The target was thiamine phosphate synthase from Echinicola, an enzyme of thiamine biosynthesis, though the sequence used may represent just one domain. The site combined helix and strand residues with loops, offering exposed backbone, small nonpolar patches and acidic side chains.

Target sequence: MKLILISSPNKEKEEIQTMVRLLDHGLYRLHIRKPSWSKAQMEELIEQVPTVYYSKISFHEHHELVHQYGVGGTHFKSDQLICPGSVVTSKSFHKLEDLQESPNAALDYSFISPVFDSISKPGYRQAFTTHKLSEWTAAYKGDLPFQLFALGGITPEHLPYLDSIGFDGAAIMGGIWNGENTEIRLKRFLNYKNTALK

The binder was a 118-residue nanobody with this starting sequence: EVQLVESGGGLVQAGGSLRLSCAASGSISSKRNYRWYRQAPGKQRELVASIYNSRQIYYVDSVKGRFTISRDNAENTLYLQMNSLKPEDTAVYYCWDREHNPIDDYYWGQGTQVTVSS

Predicted starting complex, target first:
Amino acid sequence: MKLILISSPNKEKEEIQTMVRLLDHGLYRLHIRKPSWSKAQMEELIEQVPTVYYSKISFHEHHELVHQYGVGGTHFKSDQLICPGSVVTSKSFHKLEDLQESPNAALDYSFISPVFDSISKPGYRQAFTTHKLSEWTAAYKGDLPFQLFALGGITPEHLPYLDSIGFDGAAIMGGIWNGENTEIRLKRFLNYKNTALK
Amino acid sequence: EVQLVESGGGLVQAGGSLRLSCAASGSISSKRNYRWYRQAPGKQRELVASIYNSRQIYYVDSVKGRFTISRDNAENTLYLQMNSLKPEDTAVYYCWDREHNPIDDYYWGQGTQVTVSS
């Protein structure tokens, strides 16, 4: 199971330190999602990250900066058309049937969400029963041109189940950023990572 | 390891056609993404078309209806049929191949020049 970290939408205490520490400890990829940030705020953030990590980073917003800084990838929201360049290209989905659409041959990986309910986002309910999800992956996962990542309410305990039904990884946000500092966030990440190896 | 060799490029008049081929050799699996990219002078390399199977094909809007990507699994060969060529299609065309998993194991061809004269 591969692990992706999605940034908090807000500025977080020790945010850069946390990102770098997790990348140093085997985080597969980092997604920067800051829906309300200006281009200048995004530039300030990326300039604080050592360039050795840029190939592992995807931007949700301000895709022009991906080319300008040599960042590794672009991510598209469920309502956006895929506009791939020569970079890693990913997209979010909320309906299983949309994963099978022809233009998705341009993707390298996708998020399907919400897989589980989120405690940190009240009213963010699971979109799929475990039976429906398992049935769908058994029938169709092998025909996807891209890797499939679960997003929404993912805990370490979910990872063996997701692996057993054919997911390639999980994307994590609240489970890391709800830790109050870098050391707590790293400890939580290592718990995900150790459970993903099982 | 996979090796990719492109052929079929050349000079053609606007409105003409070319067929690009990409021969793949080495450790080939049936679960591969094949793509054509192109790079015009002074521009970024762009994705032109991608194919996983007969139902999962992507084309950039500028080539839809004019270009057709296809693959022959028996010959391990990727094709790009380019019809109604325009001067803006002038570029070096690159074959690209990736194993379905992991996403970091991908290969580039050396490129073939396509020049479309007005």

All structures and outcomes described here came from computation, and none was measured in the laboratory. Residues are numbered sequentially along each chain, not by an antibody scheme. Each design was built from, and compared with, the best one so far, called the current lead.

## Design 1: Asn53→Arg

Asn53, in the binder's CDR2, only grazed the target's Asp143. With arginine there, the design scored below the starting nanobody and was dropped. Arg53 formed a salt bridge with Asp143 and a hydrogen bond to the target's Gly142 backbone, but the binder's Arg35 lost its bond to the target's Ala106. The new charge pair may not have repaid the cost of desolvating and ordering a long side chain.

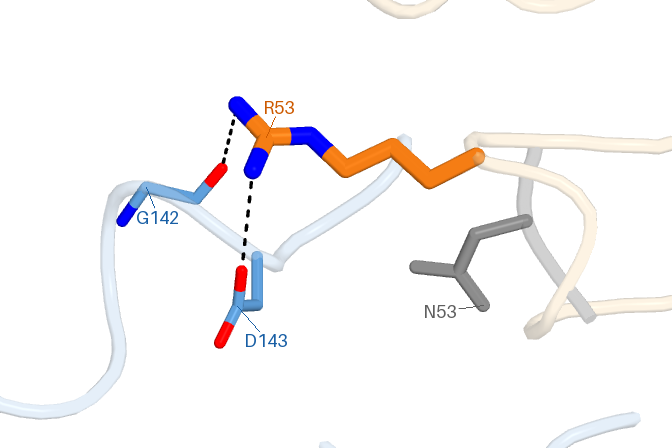
Asn53→Arg, with the old side chain in gray, the new one in orange and target residues Gly142 and Asp143 in blue. The close-ups each come from a single predicted structure, whose polar contacts are dashed; a bond that most other predictions lack is treated as absent in the text.

## Design 2: Pro102→Asp

In CDR3, Pro102 lay at the edge of contact with the target's Lys2 and Gln147. The change to aspartate was expected to help greatly, and this design became the current lead. Asp102 itself only brushed Lys2, while the neighboring binder residue Asn101 traded a hydrogen bond to Gln147 for one from its backbone to Lys2. These contacts hardly explain so large a gain; removing the proline ring may have let the loop settle more favorably.

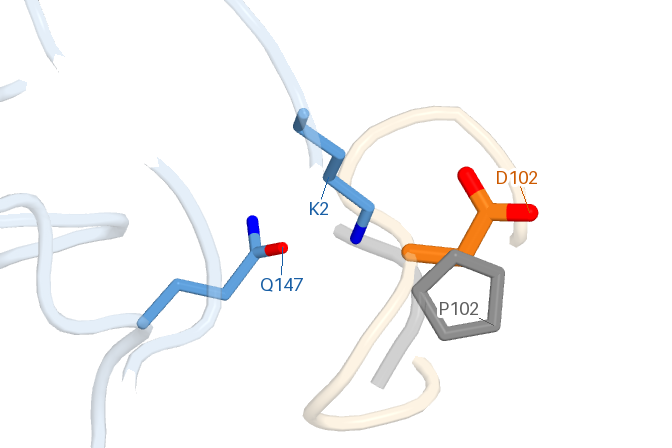
Pro102→Asp beside the target's Lys2 and Gln147.

## Design 3: Tyr52→Thr

Tyr52 of CDR2 rested against the target's Asp143, Leu144 and Pro145. Threonine scored below the current lead, so tyrosine stayed. Thr52 touched the target's Ala105 and Pro145 but left the rest of that loop, and the binder's Arg35, Arg45 and His100 lost hydrogen bonds. A short polar side chain probably covered this surface too poorly.

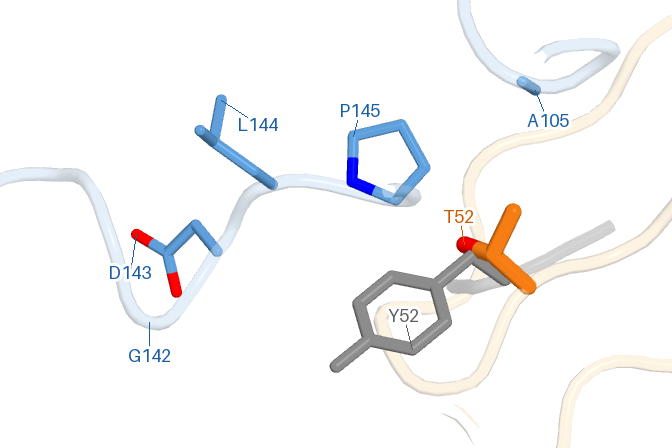
Tyr52→Thr with target residues Ala105 and Gly142 through Pro145.

## Design 4: Gln56→Phe

Gln56, also in CDR2, leaned on the target's Pro145. The phenylalanine design scored above the current lead and replaced it. The ring kept Pro145 and reached the target's Gln100, Glu101, Ser102, Asn104 and Ala105, while the backbones of the binder's Arg55 and Ile57 gained hydrogen bonds to Ser102. A broad, flat side chain apparently suited the space between the target's helix and loop.

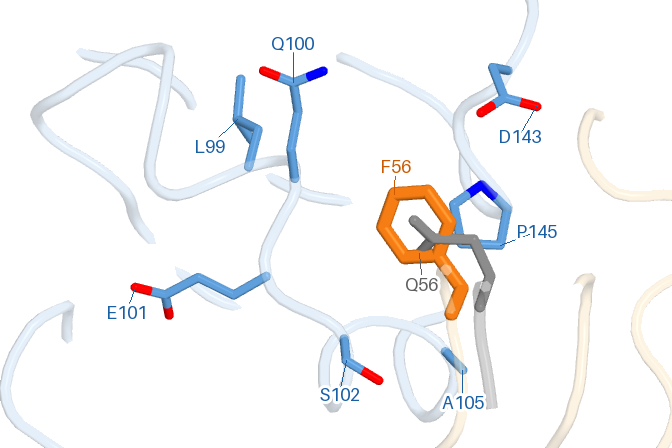
Gln56→Phe among target residues Leu99 through Ser102, Ala105, Asp143 and Pro145.

## Design 5: Arg35→Tyr

Arg35 of CDR1 donated hydrogen bonds to the target backbone at Ala105, Ala106 and Leu107, and formed a salt bridge with the target's Asp108. Tyrosine was expected to hurt badly and was not kept. Tyr35 made only glancing contact with Ala105 and Asp108. A neutral phenol presumably could not replace a guanidinium group, which can serve several carbonyls and a carboxylate at once.

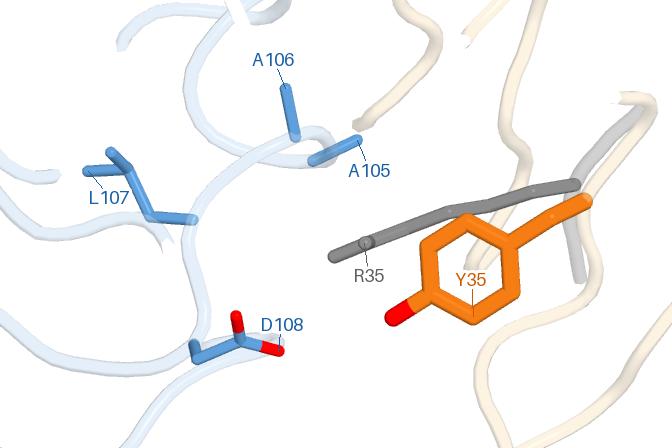
Arg35→Tyr facing target residues Ala105 through Asp108.

## Design 6: His100→Pro

His100 in CDR3 sat against the target's Pro145. Proline scored about level with the current lead, which stood. Pro100 preserved that contact and added a main-chain hydrogen bond with the backbone of the target's Gln147, suggesting that the imidazole was replaceable.

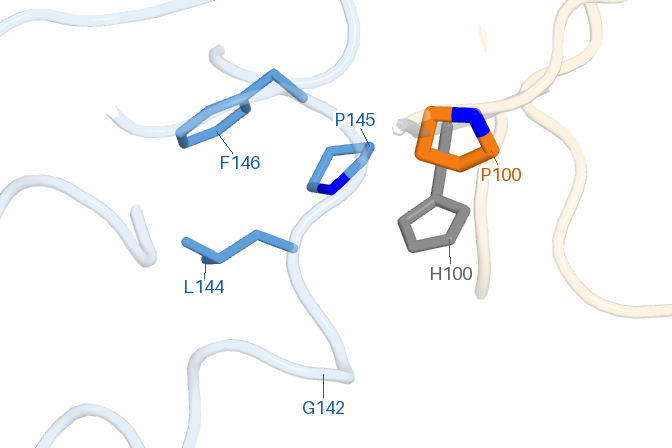
His100→Pro near the target's Gly142, Leu144, Pro145 and Phe146.

## Design 7: His100→Gly

Glycine at the same binder position removed the side chain that met the target's Pro145. The change was expected to make little difference and was not adopted. Gly100 had no lasting target contact, but the binder's Asn101 gained a hydrogen bond to the target's Leu144 backbone and contact with Phe146 nearby. Either these compensated, or histidine had contributed little.

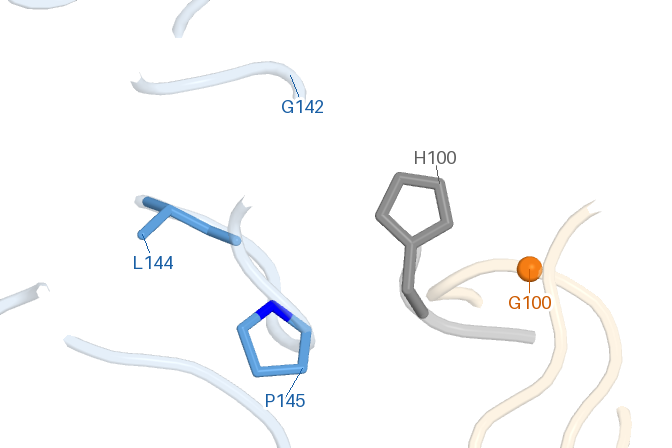
His100→Gly with the target's Gly142, Leu144 and Pro145.

## Design 8: Phe56→Tyr

The binder's Phe56 spanned the target surface from the helix around Ser102 to Pro145. With a hydroxyl added, the design scored about the same, and phenylalanine remained. Tyr56 held the target's Gln100, Glu101, Ala105 and Pro145, exchanging Ser102 and Asn104 for Asp143. The shared aromatic ring seemed to matter more than its exact partners.

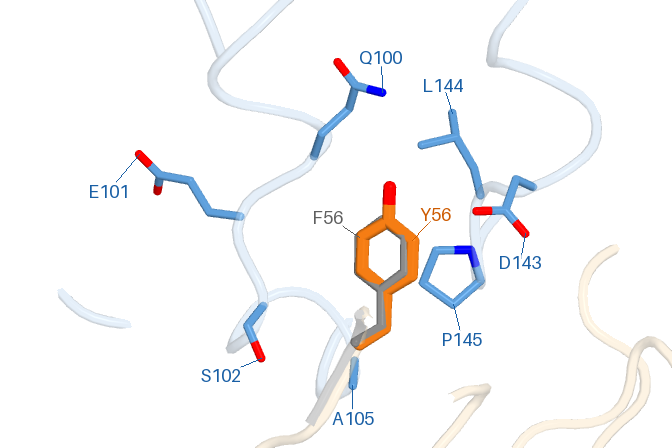
Phe56→Tyr among target residues Gln100 through Ser102, Ala105 and Asp143 through Pro145.

## Design 9: Asp102→Asn

In the current lead, Asp102 of CDR3 only skimmed the target's Gln147. Its neutral counterpart, asparagine, was expected neither to help nor to hurt, and was set aside. Asn102 made faint contact with the target's Lys2. The earlier gain at this position therefore probably did not depend on negative charge.

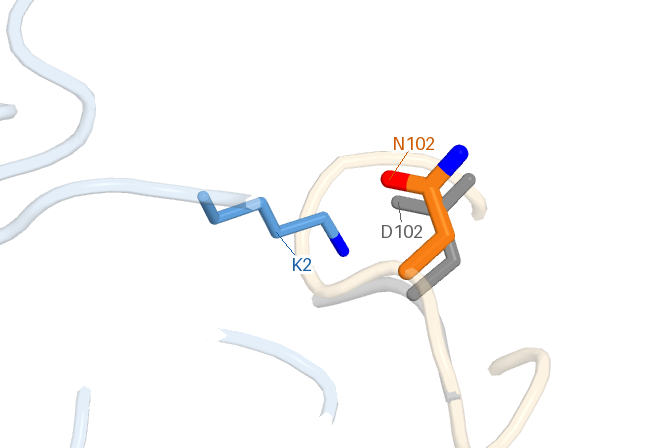
Asp102→Asn beside the target's Lys2.

## Design 10: Phe56→Leu + Tyr58→Phe

Both changes lay in CDR2, where Phe56 bridged the target's helix and Pro145, and Tyr58 covered the target's Pro84, Pro103 and Ala106. The pair scored far below the current lead and was discarded. Phe58 kept the tyrosine's partners, but Leu56 retained only the target's Ser102 and Pro145, and the binder's Ser50 lost its hydrogen bond to the target's Ala105. Reduced coverage at position 56 was a plausible cause, although neither change was tested alone.

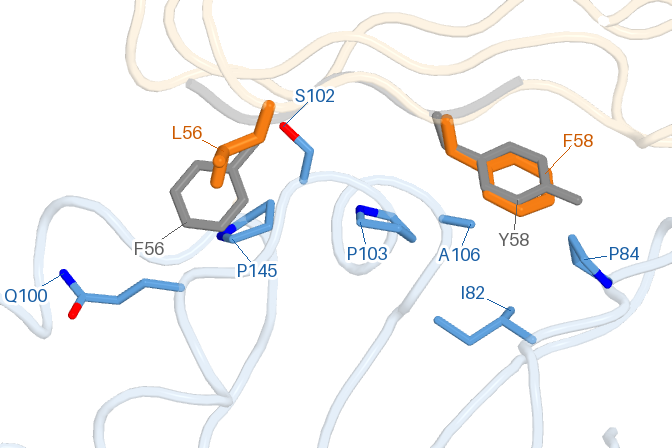
Phe56→Leu + Tyr58→Phe with target residues including Pro84, Ser102, Pro103, Ala106 and Pro145.

## Design 11: Ser50→Tyr + Phe56→Leu

Ser50 of CDR2 nestled against the target's Ala105 and bonded to its backbone, while the binder's Phe56 lay across the adjoining surface. Together, the changes were expected to hurt severely, and neither was kept. Tyr50 touched the target's Ala105 and Pro145 without that bond, and Leu56 met only the target's Asp143. Framework residues Tyr37 and Gln44 also lost the target's Ser86 and His67, respectively. Added bulk at 50, the missing ring at 56, or both may have shifted the whole nanobody.

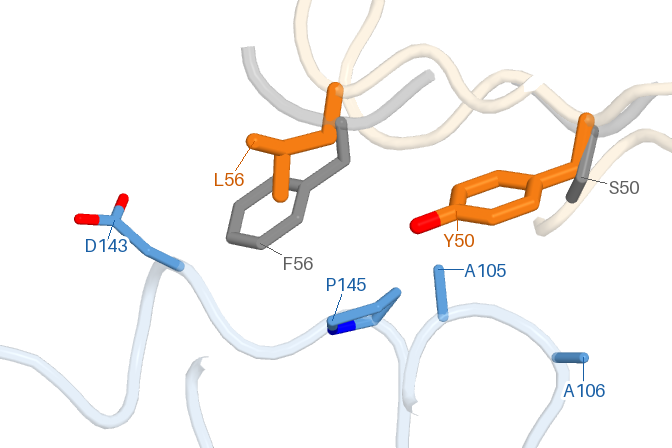
Ser50→Tyr + Phe56→Leu, with the old binder overlaid on the new pose, near the target's Ala105, Ala106, Asp143 and Pro145.

## Design 12: Asn33→Leu

Asn33 in CDR1 made only marginal contact with the target's Ala105 and Pro145. Leucine scored on a par with the current lead and was not carried forward. Leu33 remained just within reach of those residues and the target's Leu107, so its nonpolar surface probably found little to bury.

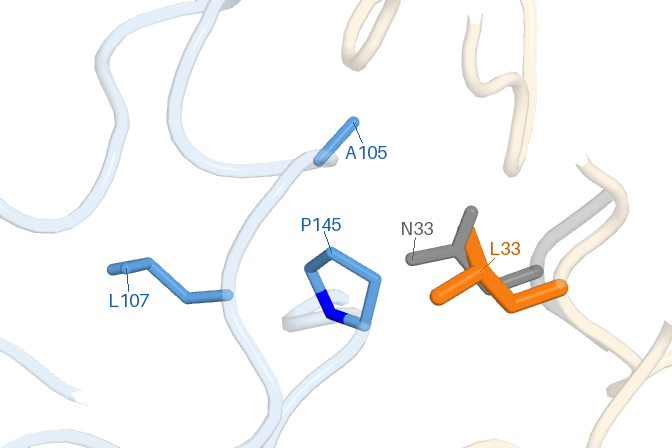
Asn33→Leu near the target's Ala105, Leu107 and Pro145.

## Design 13: Arg55→Leu

Arg55 of CDR2 bonded through its side chain to the target's Gln100 backbone, and through its own backbone to the target's Ser102. No appreciable effect was expected from leucine, and arginine stayed. Leu55 kept only the Ser102 bond, consistent with a position that contributed mainly through its main chain.

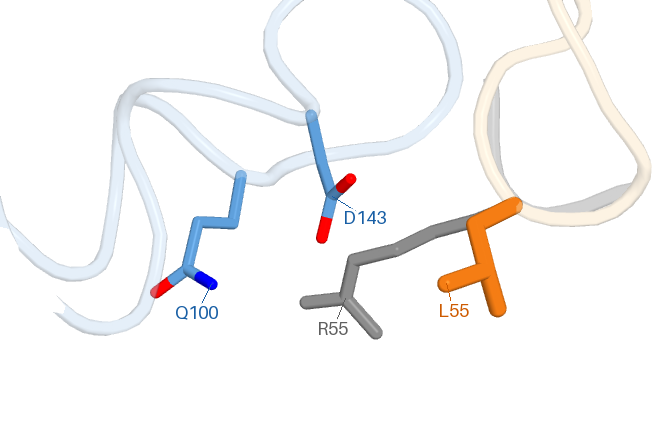
Arg55→Leu with the target's Gln100 and Asp143.

## Design 14: Asn33→Val + His100→Lys

Asn33 of CDR1 hovered near the target's Ala105 and Pro145, and His100 of CDR3 rested on that same proline. This combination scored above the current lead and took its place. Val33 packed against Pro145, while Lys100 maintained contact there and donated hydrogen bonds to the target backbone at Gly142 and Leu144. Closer nonpolar packing and an amine within reach of the loop's carbonyls may both have contributed, but their effects were not separated.

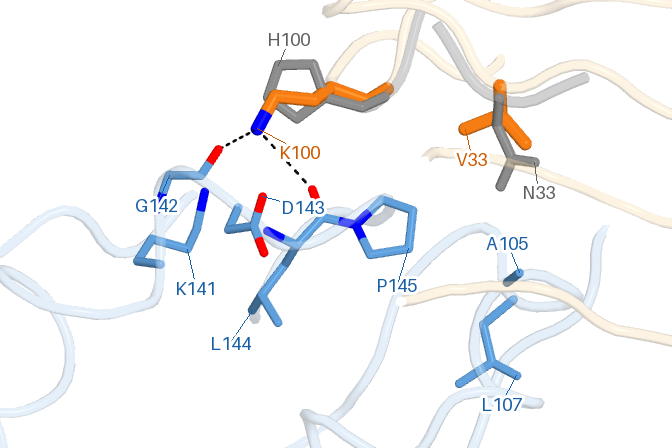
Asn33→Val + His100→Lys around target residues Ala105, Leu107 and Lys141 through Pro145.

## Design 15: Arg35→Leu

The binder's Arg35 still engaged the target's Asp108 and the backbone from Ala105 to Leu107. Leucine was expected to hurt, so arginine was retained. Leu35 made no sustained contact with the target. As with tyrosine, the likely cost was the loss of arginine's charge and hydrogen-bond network.

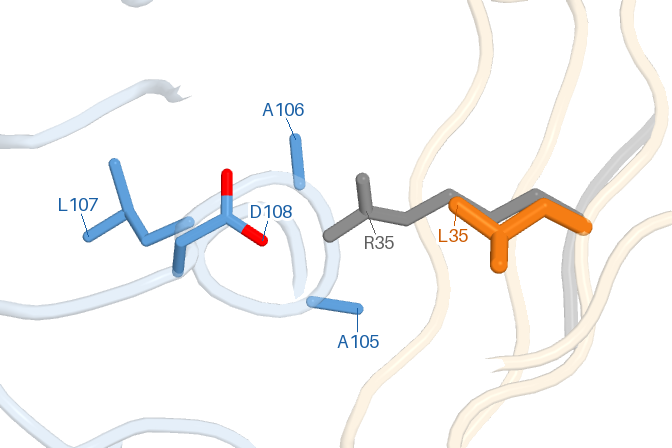
Arg35→Leu opposite target residues Ala105 through Asp108.

## Design 16: Lys100→Arg

Lys100 of CDR3 bonded to the target's Gly142 and Leu144 backbone and lay along Pro145. Arginine scored much the same, leaving lysine in place. Arg100 kept the Gly142 bond and the Pro145 contact, losing the Leu144 bond but packing against Gly142. Either long, positively charged side chain appeared to suit this loop.

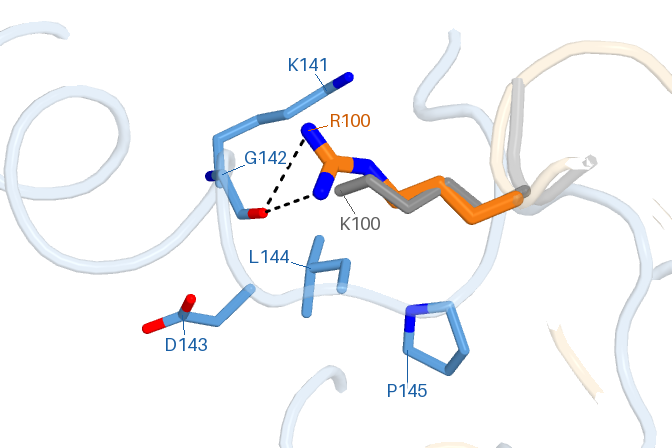
Lys100→Arg along target residues Lys141 through Pro145.

## Design 17: Asn101→Thr

Asn101 of CDR3 used its backbone to hydrogen-bond with the target's Lys2. The change to threonine was expected to be neutral and was not taken up. Thr101 made the same bond, which presumably depended little on the side chain.

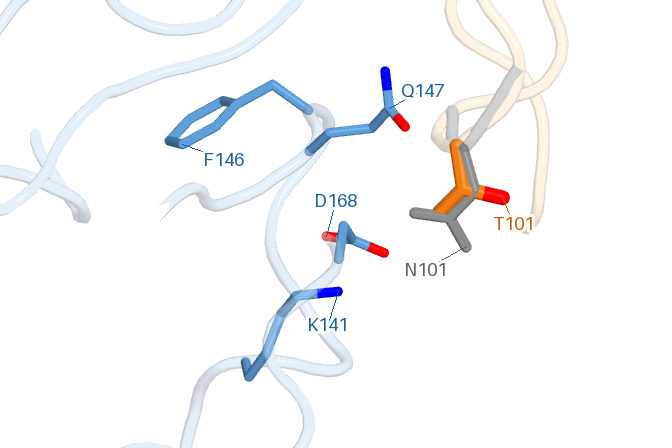
Asn101→Thr with the target's Lys141, Phe146, Gln147 and Asp168.

## Design 18: Tyr52→Leu + Ile103→Leu

Tyr52 of CDR2 contacted the target's Asp143 and Pro145, and Ile103 of CDR3 the target's Tyr28 and Val88. With leucine at both positions, the design scored roughly even with the current lead and did not displace it. Leu52 kept Pro145, and Leu103 met the target's Tyr28, Asp108 and Tyr109, while the binder's Asn53 and Arg98 lost hydrogen bonds. Both changes may have been tolerated, or their effects may have cancelled.

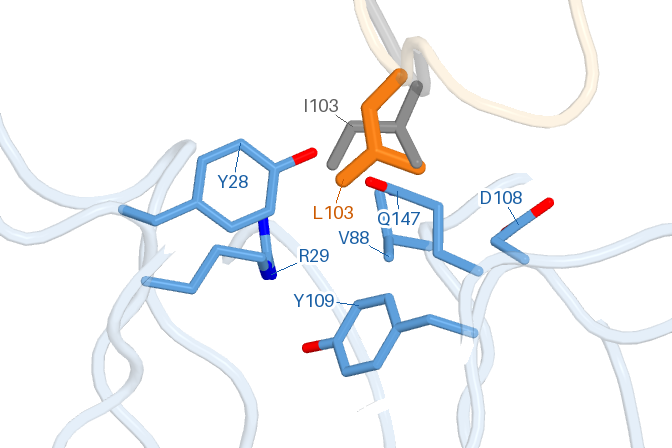
Ile103→Leu among target residues including Tyr28, Val88, Asp108 and Tyr109.

## What the target favored

Design 14 was the best overall. It carried Asn33→Val + Gln56→Phe + His100→Lys + Pro102→Asp, scored far above the starting nanobody and had a confidently predicted interface.

Final sequence: EVQLVESGGGLVQAGGSLRLSCAASGSISSKRVYRWYRQAPGKQRELVASIYNSRFIYYVDSVKGRFTISRDNAENTLYLQMNSLKPEDTAVYYCWDREKNDIDDYYWGQGTQVTVSS

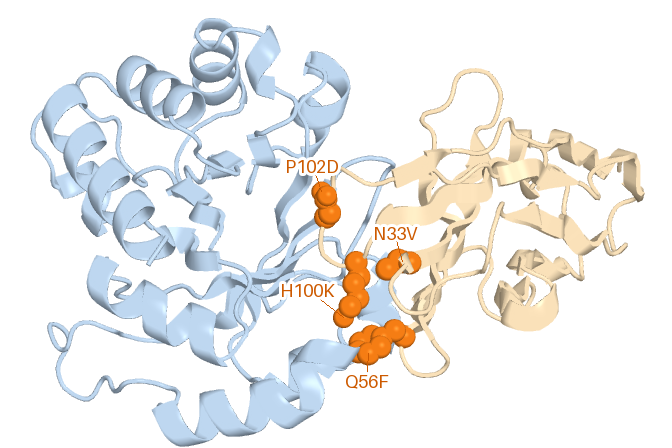
The whole final complex, with the target in pale blue, the binder in pale orange and side chains that differ from the start as orange spheres.

The predictions favored a binder that supplied hydrogen bonds to the target's exposed backbone and surrounded its Pro145. Arginine was preferred at binder position 35, facing the target's Ala105 to Asp108, and an aromatic ring, phenylalanine or tyrosine, at position 56. Valine at 33 together with lysine or arginine at 100 suited the Pro145 loop. At binder position 102, aspartate or asparagine was favored over proline, possibly for conformational reasons. The binder's Tyr58 covered the target's Pro84 and Pro103, and its Arg98 paired with the target's Asp108, though neither contribution was tested in isolation.

The predictions argued against replacing the binder's Arg35, shrinking Tyr52 to threonine, placing arginine at 53, or combining leucine at 56 with Tyr50 or Phe58. Binder positions 55 and 101, whose main-chain hydrogen bonds survived substitution, appeared to leave more freedom in the choice of side chain.